Side-chain swaps in a nanobody against a STAS domain protein

The target was a STAS domain-containing protein from Actinomycetes: MPLFRHHRRRSGPVPSSGREVVRLRGDLDARTVGRTGRHLLRMIEKGPDVLEVDLTELRHLSPVGCAAFFTAVRAARVRGTRLIITHPSDQARTAMRQIGLTYALTRWETGTR

The starting nanobody, numbered sequentially along its chain, was: QVQLQESGGGLVQPGSSLRLSCAASGFAFHKYLMHWVRQAPGKGPEWVSIIFDDSSFTNYATSVKGRFSISRDNPSKTLYLQMNSLRPEDSAVYYCARDISYNDDDDSGDDFFAYRGQGTQVTVSS

The predicted pose of the binder on its target:
């Protein structure tokens, strides 16, 4: 029962392009990971070609908080969305590396560019 | 009602192996990413491992990579953690945790631990 995309292009008010940007702010940790994950899922449900997750204003990213990104990676893969994480601080890069998030993104993105 | 029940912990010597199990009920287990998390006394939670709903991807915290292995059996709704070469610093209560849902109408809250079990104690001491 595979899902076909040919019927779900646009309905109602939609963004003007196939690219969406989510700017994360504050802390992403055990307390906030659920809300952030649901936010990313809602953005992926819009069906963009690319979802950029901008970390410029993210103050802190814990390894547990990175779980929201695994959920997004899985959902983006199903929808054919290319997920890009941009502007991680050194602290955020360290947390992402600790849980192997960079590898997960690379593995799923290289197949579709 | 979502239920998760961890088991398989115990008191072991350094270098030993243990296999943890997590029995799930009350939700469509095969649709959810699953995690293992651990918490030592007086410390915050530490993420340990993830497995995708179809087992196509697994990953681990660097502190356990190469020693721990996550797996799942969707027909029996069970999650596993094989722990080899155990060290004293692995001592903690281990929890399985359900990730958020793509299409679940239930408000699971924002806390990562909103859907976890009671935990199983692993103690590694000489």
């Amino acid at each position: 029962m595979p899902l076909f995309r040919h019927h779900r292009r646009r309905s109602g008010p939609v963004p003007s392009s196939g690219r969406e940007v989510v700017r994360l702010r504050g802390d992403l940790d055990a307390r906030t990971v659920g809300r952030t994950g649901r936010h990313l899922l809602r953005m992926i449900e819009k069906g963009p070609d690319v979802l950029e997750v901008d970390l410029t204003e993210l103050r802190h990213l814990s390894p547990v908080g990175c779980a929201a990104f695994f959920t997004a990676v899985r959902a983006a893969r199903v929808r054919g969305t290319r997920l890009i994480i941009t502007h991680p601080s050194d602290q955020a890069r360290t947390a992402m590396r600790q849980i192997g998030l960079t590898y997960a993104l690379t593995r799923w993105e290289t197949g579709t560019r | 009602q979502v239920q998760l029940q961890e088991s398989g912990g115990g008191l072991v010597q350094p270098g030993s192996s243990l296999r943890l199990s997590c029995a799930a009920s009350g939700f469509a287990f095969h649709k959810y990413l699953m995690h293992w998390v651990r918490q030592a006394p007086g410390k915050g939670p530490e993420w340990v491992s993830i497995i995708f709903d179809d087992s196509s991807f697994t990953n681990y915290a660097t502190s356990v990579k190469g020693r721990f292995s996550i797996s799942r059996d969707n027909p029996s709704k069970t999650l596993y953690l094989q722990m080899n070469s155990l060290r004293p610093e692995d001592s903690a209560v281990y929890y399985c945790a359900r990730d958020i849902s793509y299409n679940d109408d239930d408000d699971s809250g924002d806390d990562f631990f909103a859907y976890r079990g009671q935990g199983t104690q692993v103690t590694v001491s000489s």

Every structure and outcome described here came from a computed prediction, not from an experiment.

Variant 1. Once N59→Y was made in CDR2, the predicted interaction with the target was severely undermined. The asparagine had hydrogen-bonded to the backbone of target I99 and G100. Tyrosine only lay against those residues and F70, and binder T62 lost its hold on target Q98. In these surroundings the ring apparently could not repay the lost bonds, and the parent was kept.

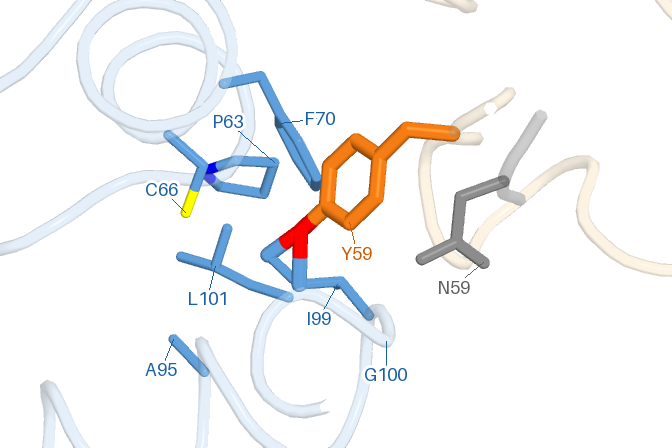
N59→Y near target F70, I99 and G100, with the old side chain gray, the new one orange and target residues blue. Dashes in these pictures mark polar contacts in a single prediction; the description keeps to bonds found in a majority of the models.

Variant 2. The I50→Y variant's modelled engagement with the target faded sharply. Both side chains reached target F70 from CDR2, but with tyrosine present, binder F57 no longer did. The larger residue may have crowded this hydrophobic cluster.

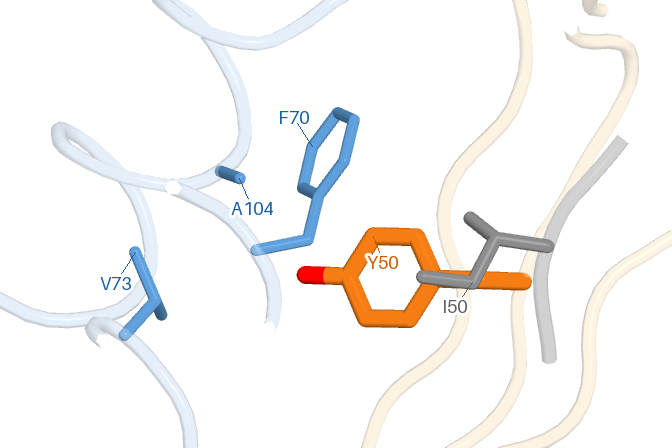
I50→Y beside target F70, V73 and A104.

Variant 3. What D105→S did was boost predicted binding. The CDR3 aspartate had no stable partner, whereas serine settled against target L41 and R42 and hydrogen-bonded to E45 through both side chain and backbone. Removing a negative charge plausibly eased the approach to that glutamate, although binder D104 now sat near it. This variant became the parent.

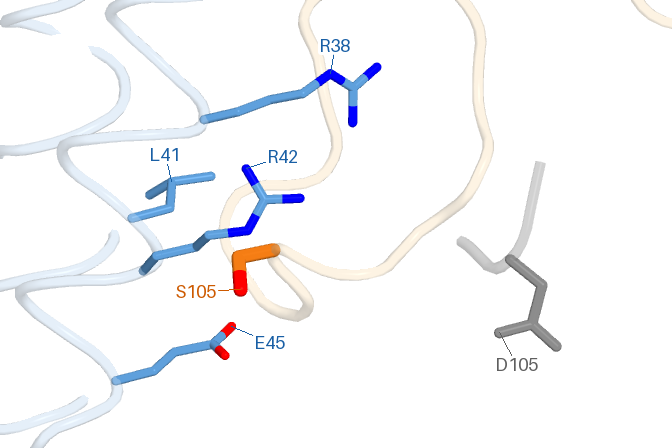
D105→S near target L41, R42 and E45, with the old binder laid onto the new pose.

Variant 4. Once D53→S was made in CDR2, the computed interaction was greatly weakened. The aspartate had formed a salt bridge with target R74. With serine, the binder could not be placed reliably, so there were no new contacts to interpret. The charge pair probably served as an anchor.

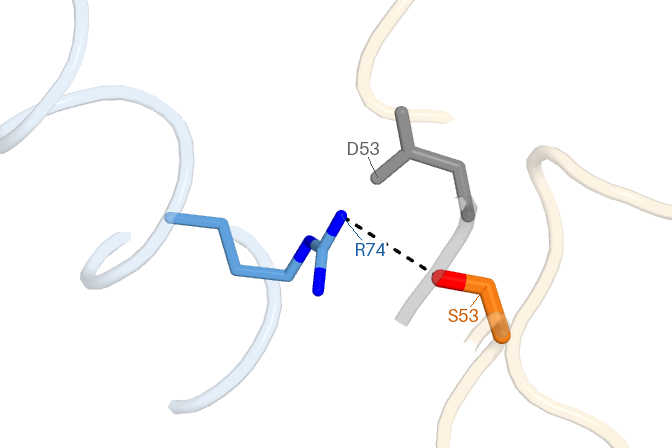
D53→S beside target R74.

Variant 5. The F112→E variant's predicted engagement fell steeply. In CDR3, the phenylalanine had covered target V33, G34 and A67, while glutamate found no lasting contact. A carboxylate is costly to strip of water, and this nonpolar patch presumably offered nothing in return.

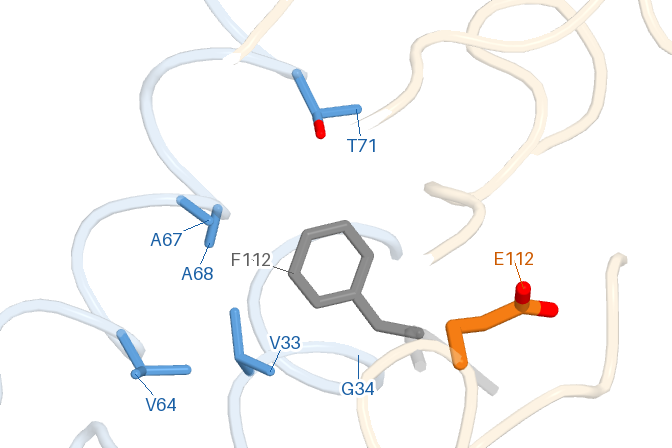
F112→E among target V33, G34, V64 and A67.

Variant 6. What Y102→R did was reduce expected binding. The CDR3 tyrosine had rested on target R74 and A75 and hydrogen-bonded to R74. Arginine turned to target L41 and E45, forming a salt bridge with the latter, while binder S105 lost part of its grip on the same pair. The new bridge may simply have displaced useful contacts.

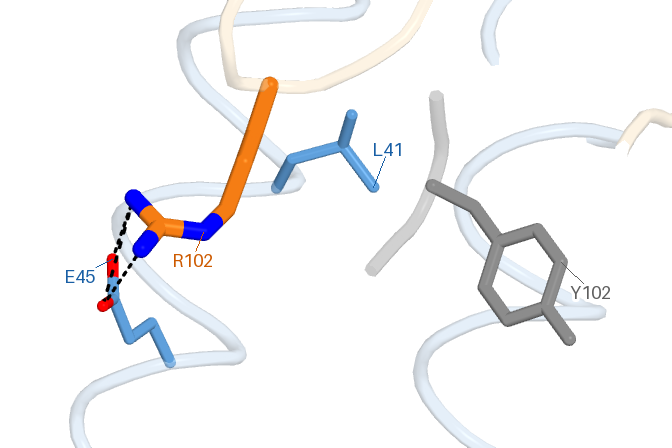
Y102→R near target L41 and E45, with the old binder overlaid on the new pose.

Variant 7. Once Y102→N, S105→D and G109→L were made in CDR3, the modelled interaction was undermined. Asparagine merely grazed target L41, the restored aspartate gave up serine's bonds to target E45, and leucine lacked glycine's backbone bond to target R38. Reversing the earlier gain at position 105 probably contributed, but the three effects could not be separated.

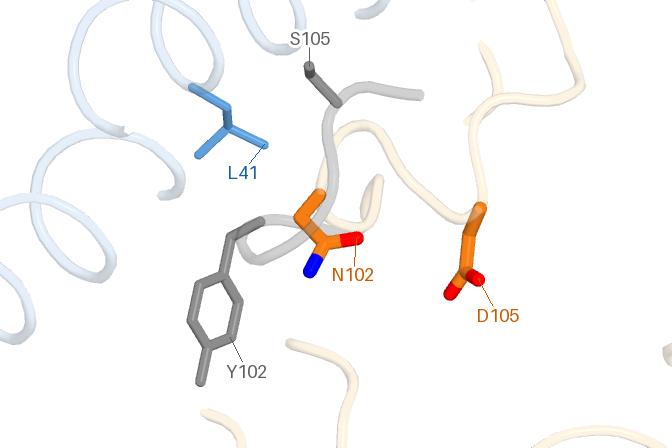
Y102→N and S105→D with target L41, the old binder laid onto the new pose.

Variant 8. With I100→S, S105→N and F112→V in CDR3, predicted engagement faded badly. Isoleucine had contacted target G37, R38, L41 and T71, whereas serine only brushed G34 and R38. Binder N105 had no steady partner, V112 retained only target V33, and binder Y102 left target R74 and A75. The combined loss of packing seemed to outweigh new bonds from binder D110 to target G34 and R35.

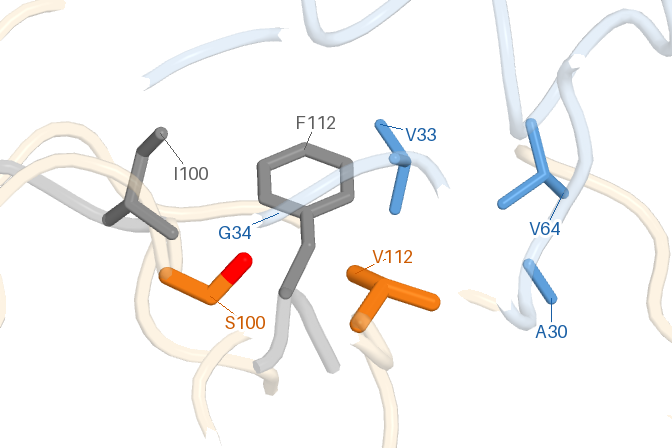
F112→V and I100→S near target A30, V33, G34 and V64, with the old binder overlaid on the new pose.

Variant 9. What F52→M did was cut computed binding drastically. The CDR2 phenylalanine had touched both target R74 and W108; methionine kept only R74, and binder Y102 also lost that arginine. A flat aromatic face may have supported the arginine better than a flexible chain could.

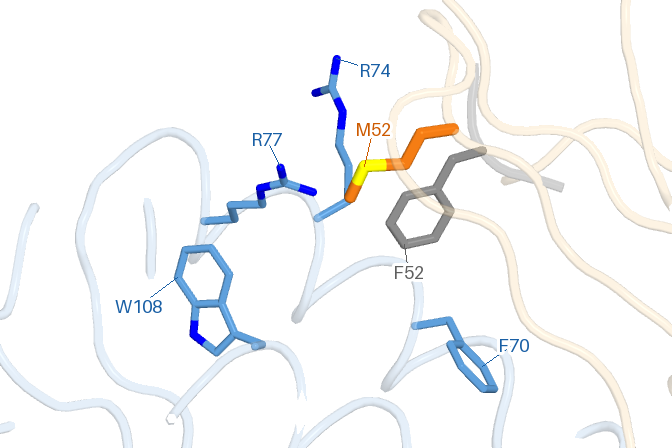
F52→M among target F70, R74, R77 and W108.

Variant 10. Once D111→S was made, the predicted interaction was preserved much as in the parent. This CDR3 aspartate had only skimmed target R38, and serine made no persistent contact, suggesting that the negative charge contributed little. The swap was not carried forward.

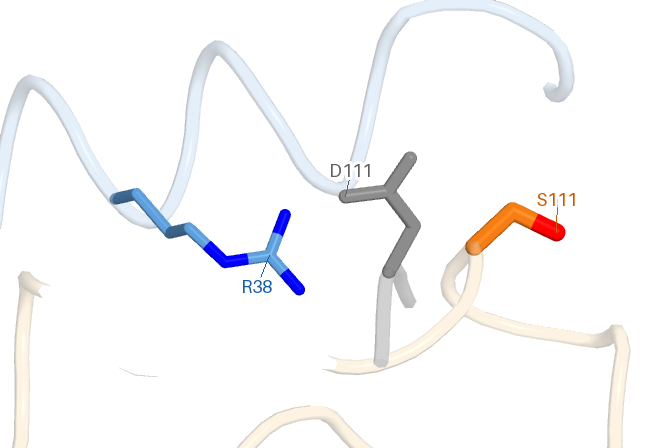
D111→S beside target R38.

Variant 11. The F112→A variant's modelled engagement faded. Of the ring's contacts with target V33, G34 and A67, only a faint touch on G34 remained, though binder F113 picked up target A67. The penalty was smaller than with glutamate, perhaps because alanine added no charge and its neighbor partly compensated.

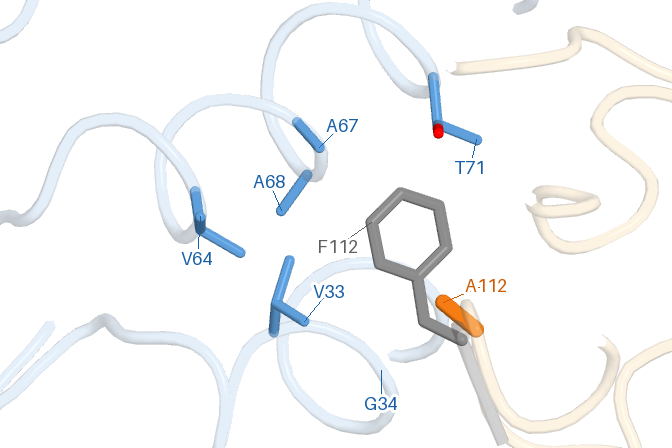
F112→A among target V33, G34, V64 and A67.

Variant 12. What I100→P did was boost predicted binding. Proline traded isoleucine's contacts with target G37, R38, L41 and T71 for G34, and the pose shifted. Binder L33, F52 and S101 gained contacts with target T71, V73 and G37, respectively, while binder Y102 left target R74 and A75. Because proline restricts the backbone, the benefit may have come from reshaping CDR3. This variant, still carrying S105, became the parent.

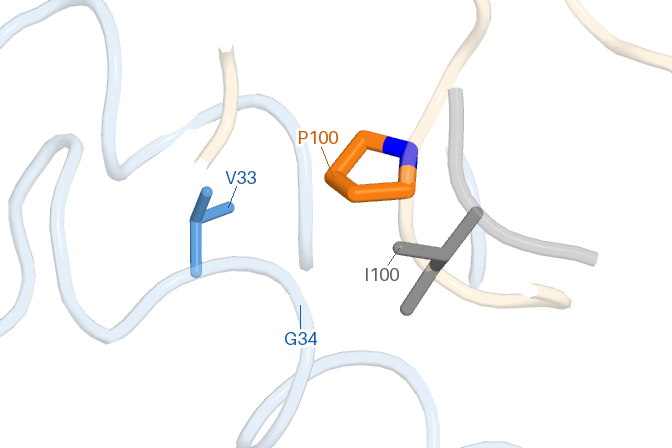
I100→P near target V33 and G34, with the old binder laid onto the new pose.

Variant 13. Once F57→G and N59→Y in CDR2 and N103→D in CDR3 were made, the computed interaction was strengthened. Glycine vacated target F70 and A104; tyrosine covered both and hydrogen-bonded to target R77, giving up asparagine's bonds to the target backbone. Binder residue 103 still only grazed target R38, to which binder P100 gained a backbone bond. Removing one ring plausibly made room for the tyrosine that had fared poorly in variant 1, but the parent had also changed, and no swap was isolated. All three passed into the new parent.

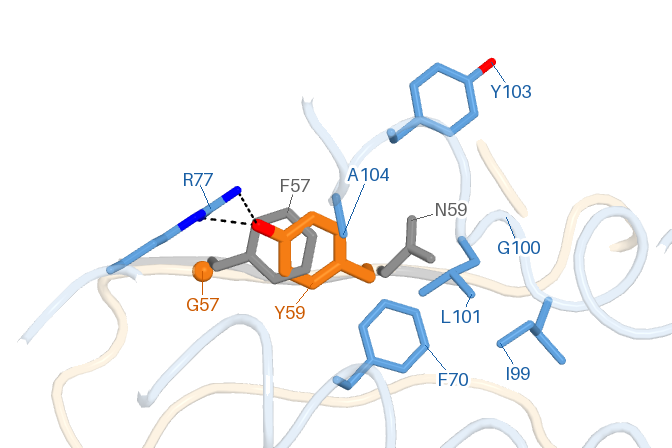
N59→Y and F57→G near target F70, R77, I99 and A104.

Variant 14. With S101→V, D110→G and F112→Y in CDR3, expected engagement dropped sharply. Valine could not keep serine's hydrogen bond to target T71. Glycine forfeited the salt bridges to target R35 and R38, and its backbone bond moved from G34 to R31. Tyrosine retained phenylalanine's contacts, although binder F113 left target A30. The lost polar bonds offered the likeliest explanation, but a cost from the added hydroxyl could not be excluded.

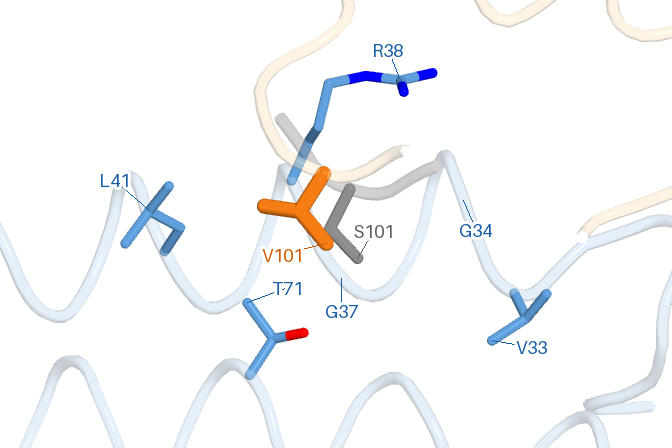
S101→V among target G37, R38, L41 and T71.

Variant 15. What Y102→F did, basically, was leave predicted binding as it was. Tyrosine now lay against target L41 and T71, while phenylalanine held no steady contact. Those contacts therefore seemed dispensable in this pose. The parent kept its tyrosine.

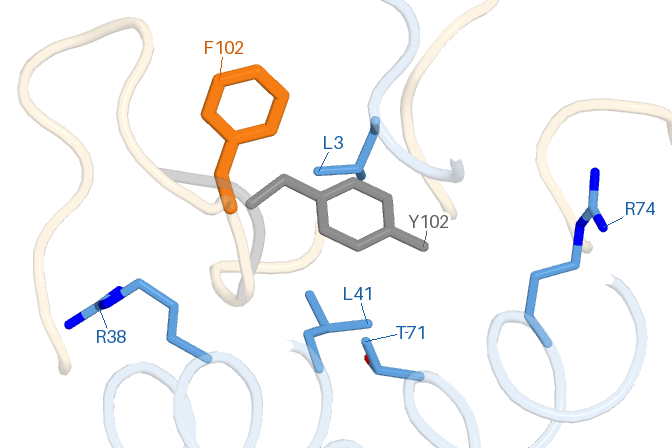
Y102→F near target L41, T71 and R74.

Variant 16. Once D111→K was made, the modelled interaction was undermined. Both residues only brushed target A30 and R31, so the contacts did not explain the loss. Since neutral serine had been tolerated in an earlier parent, repulsion between lysine and nearby target arginines was one possibility. The parent stood.

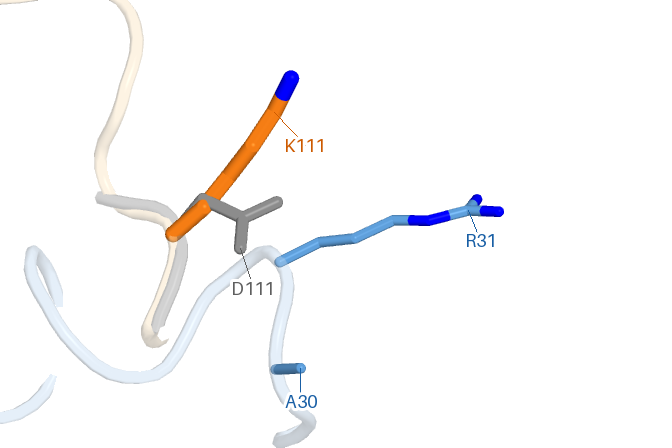
D111→K beside target A30 and R31.

The best design was variant 13, which carried F57→G, N59→Y, I100→P, N103→D and D105→S. It had a confidently modelled interface and was predicted to bind far better than the start.

Its sequence was: QVQLQESGGGLVQPGSSLRLSCAASGFAFHKYLMHWVRQAPGKGPEWVSIIFDDSSGTYYATSVKGRFSISRDNPSKTLYLQMNSLRPEDSAVYYCARDPSYDDSDDSGDDFFAYRGQGTQVTVSS

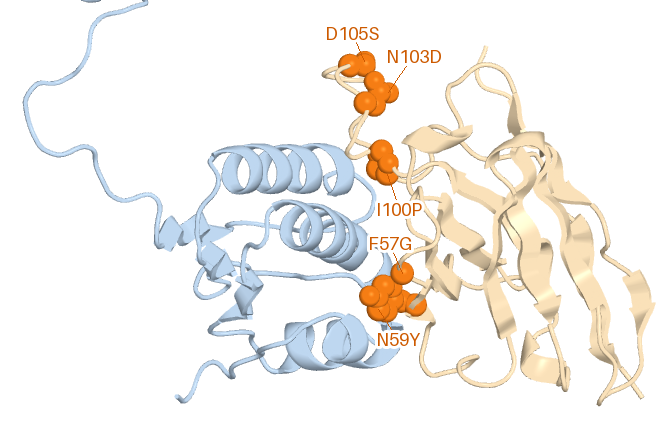
The whole final complex, with the target pale blue, the binder pale orange and side chains that differ from the start as orange spheres.

Overall, the predictions favored a binder that covered two nonpolar patches and offered acidic partners to the target's arginines. Binder W47, I50 and Y59 gathered around target F70, while the ring of binder F112 covered target A30, V33, V64 and A67. Target R74 was met by the binder's aromatic F52 and acidic D53 and D54. Binder D110 paired with target R35 and R38, and binder D99 and S101 hydrogen-bonded to target T71, though none of these three was tested alone. In CDR3, the predictions also favored proline at 100 and serine at 105, although the serine's contacts did not persist in the final interface.

They disfavored shrinking or charging binder F112, removing the acid at 53 or the ring at 52, placing tyrosine at 50, and adding positive charge at 102 or 111. Tyrosine at 59 was favored only in a design that also had glycine at 57, suggesting that these neighbors were best chosen together.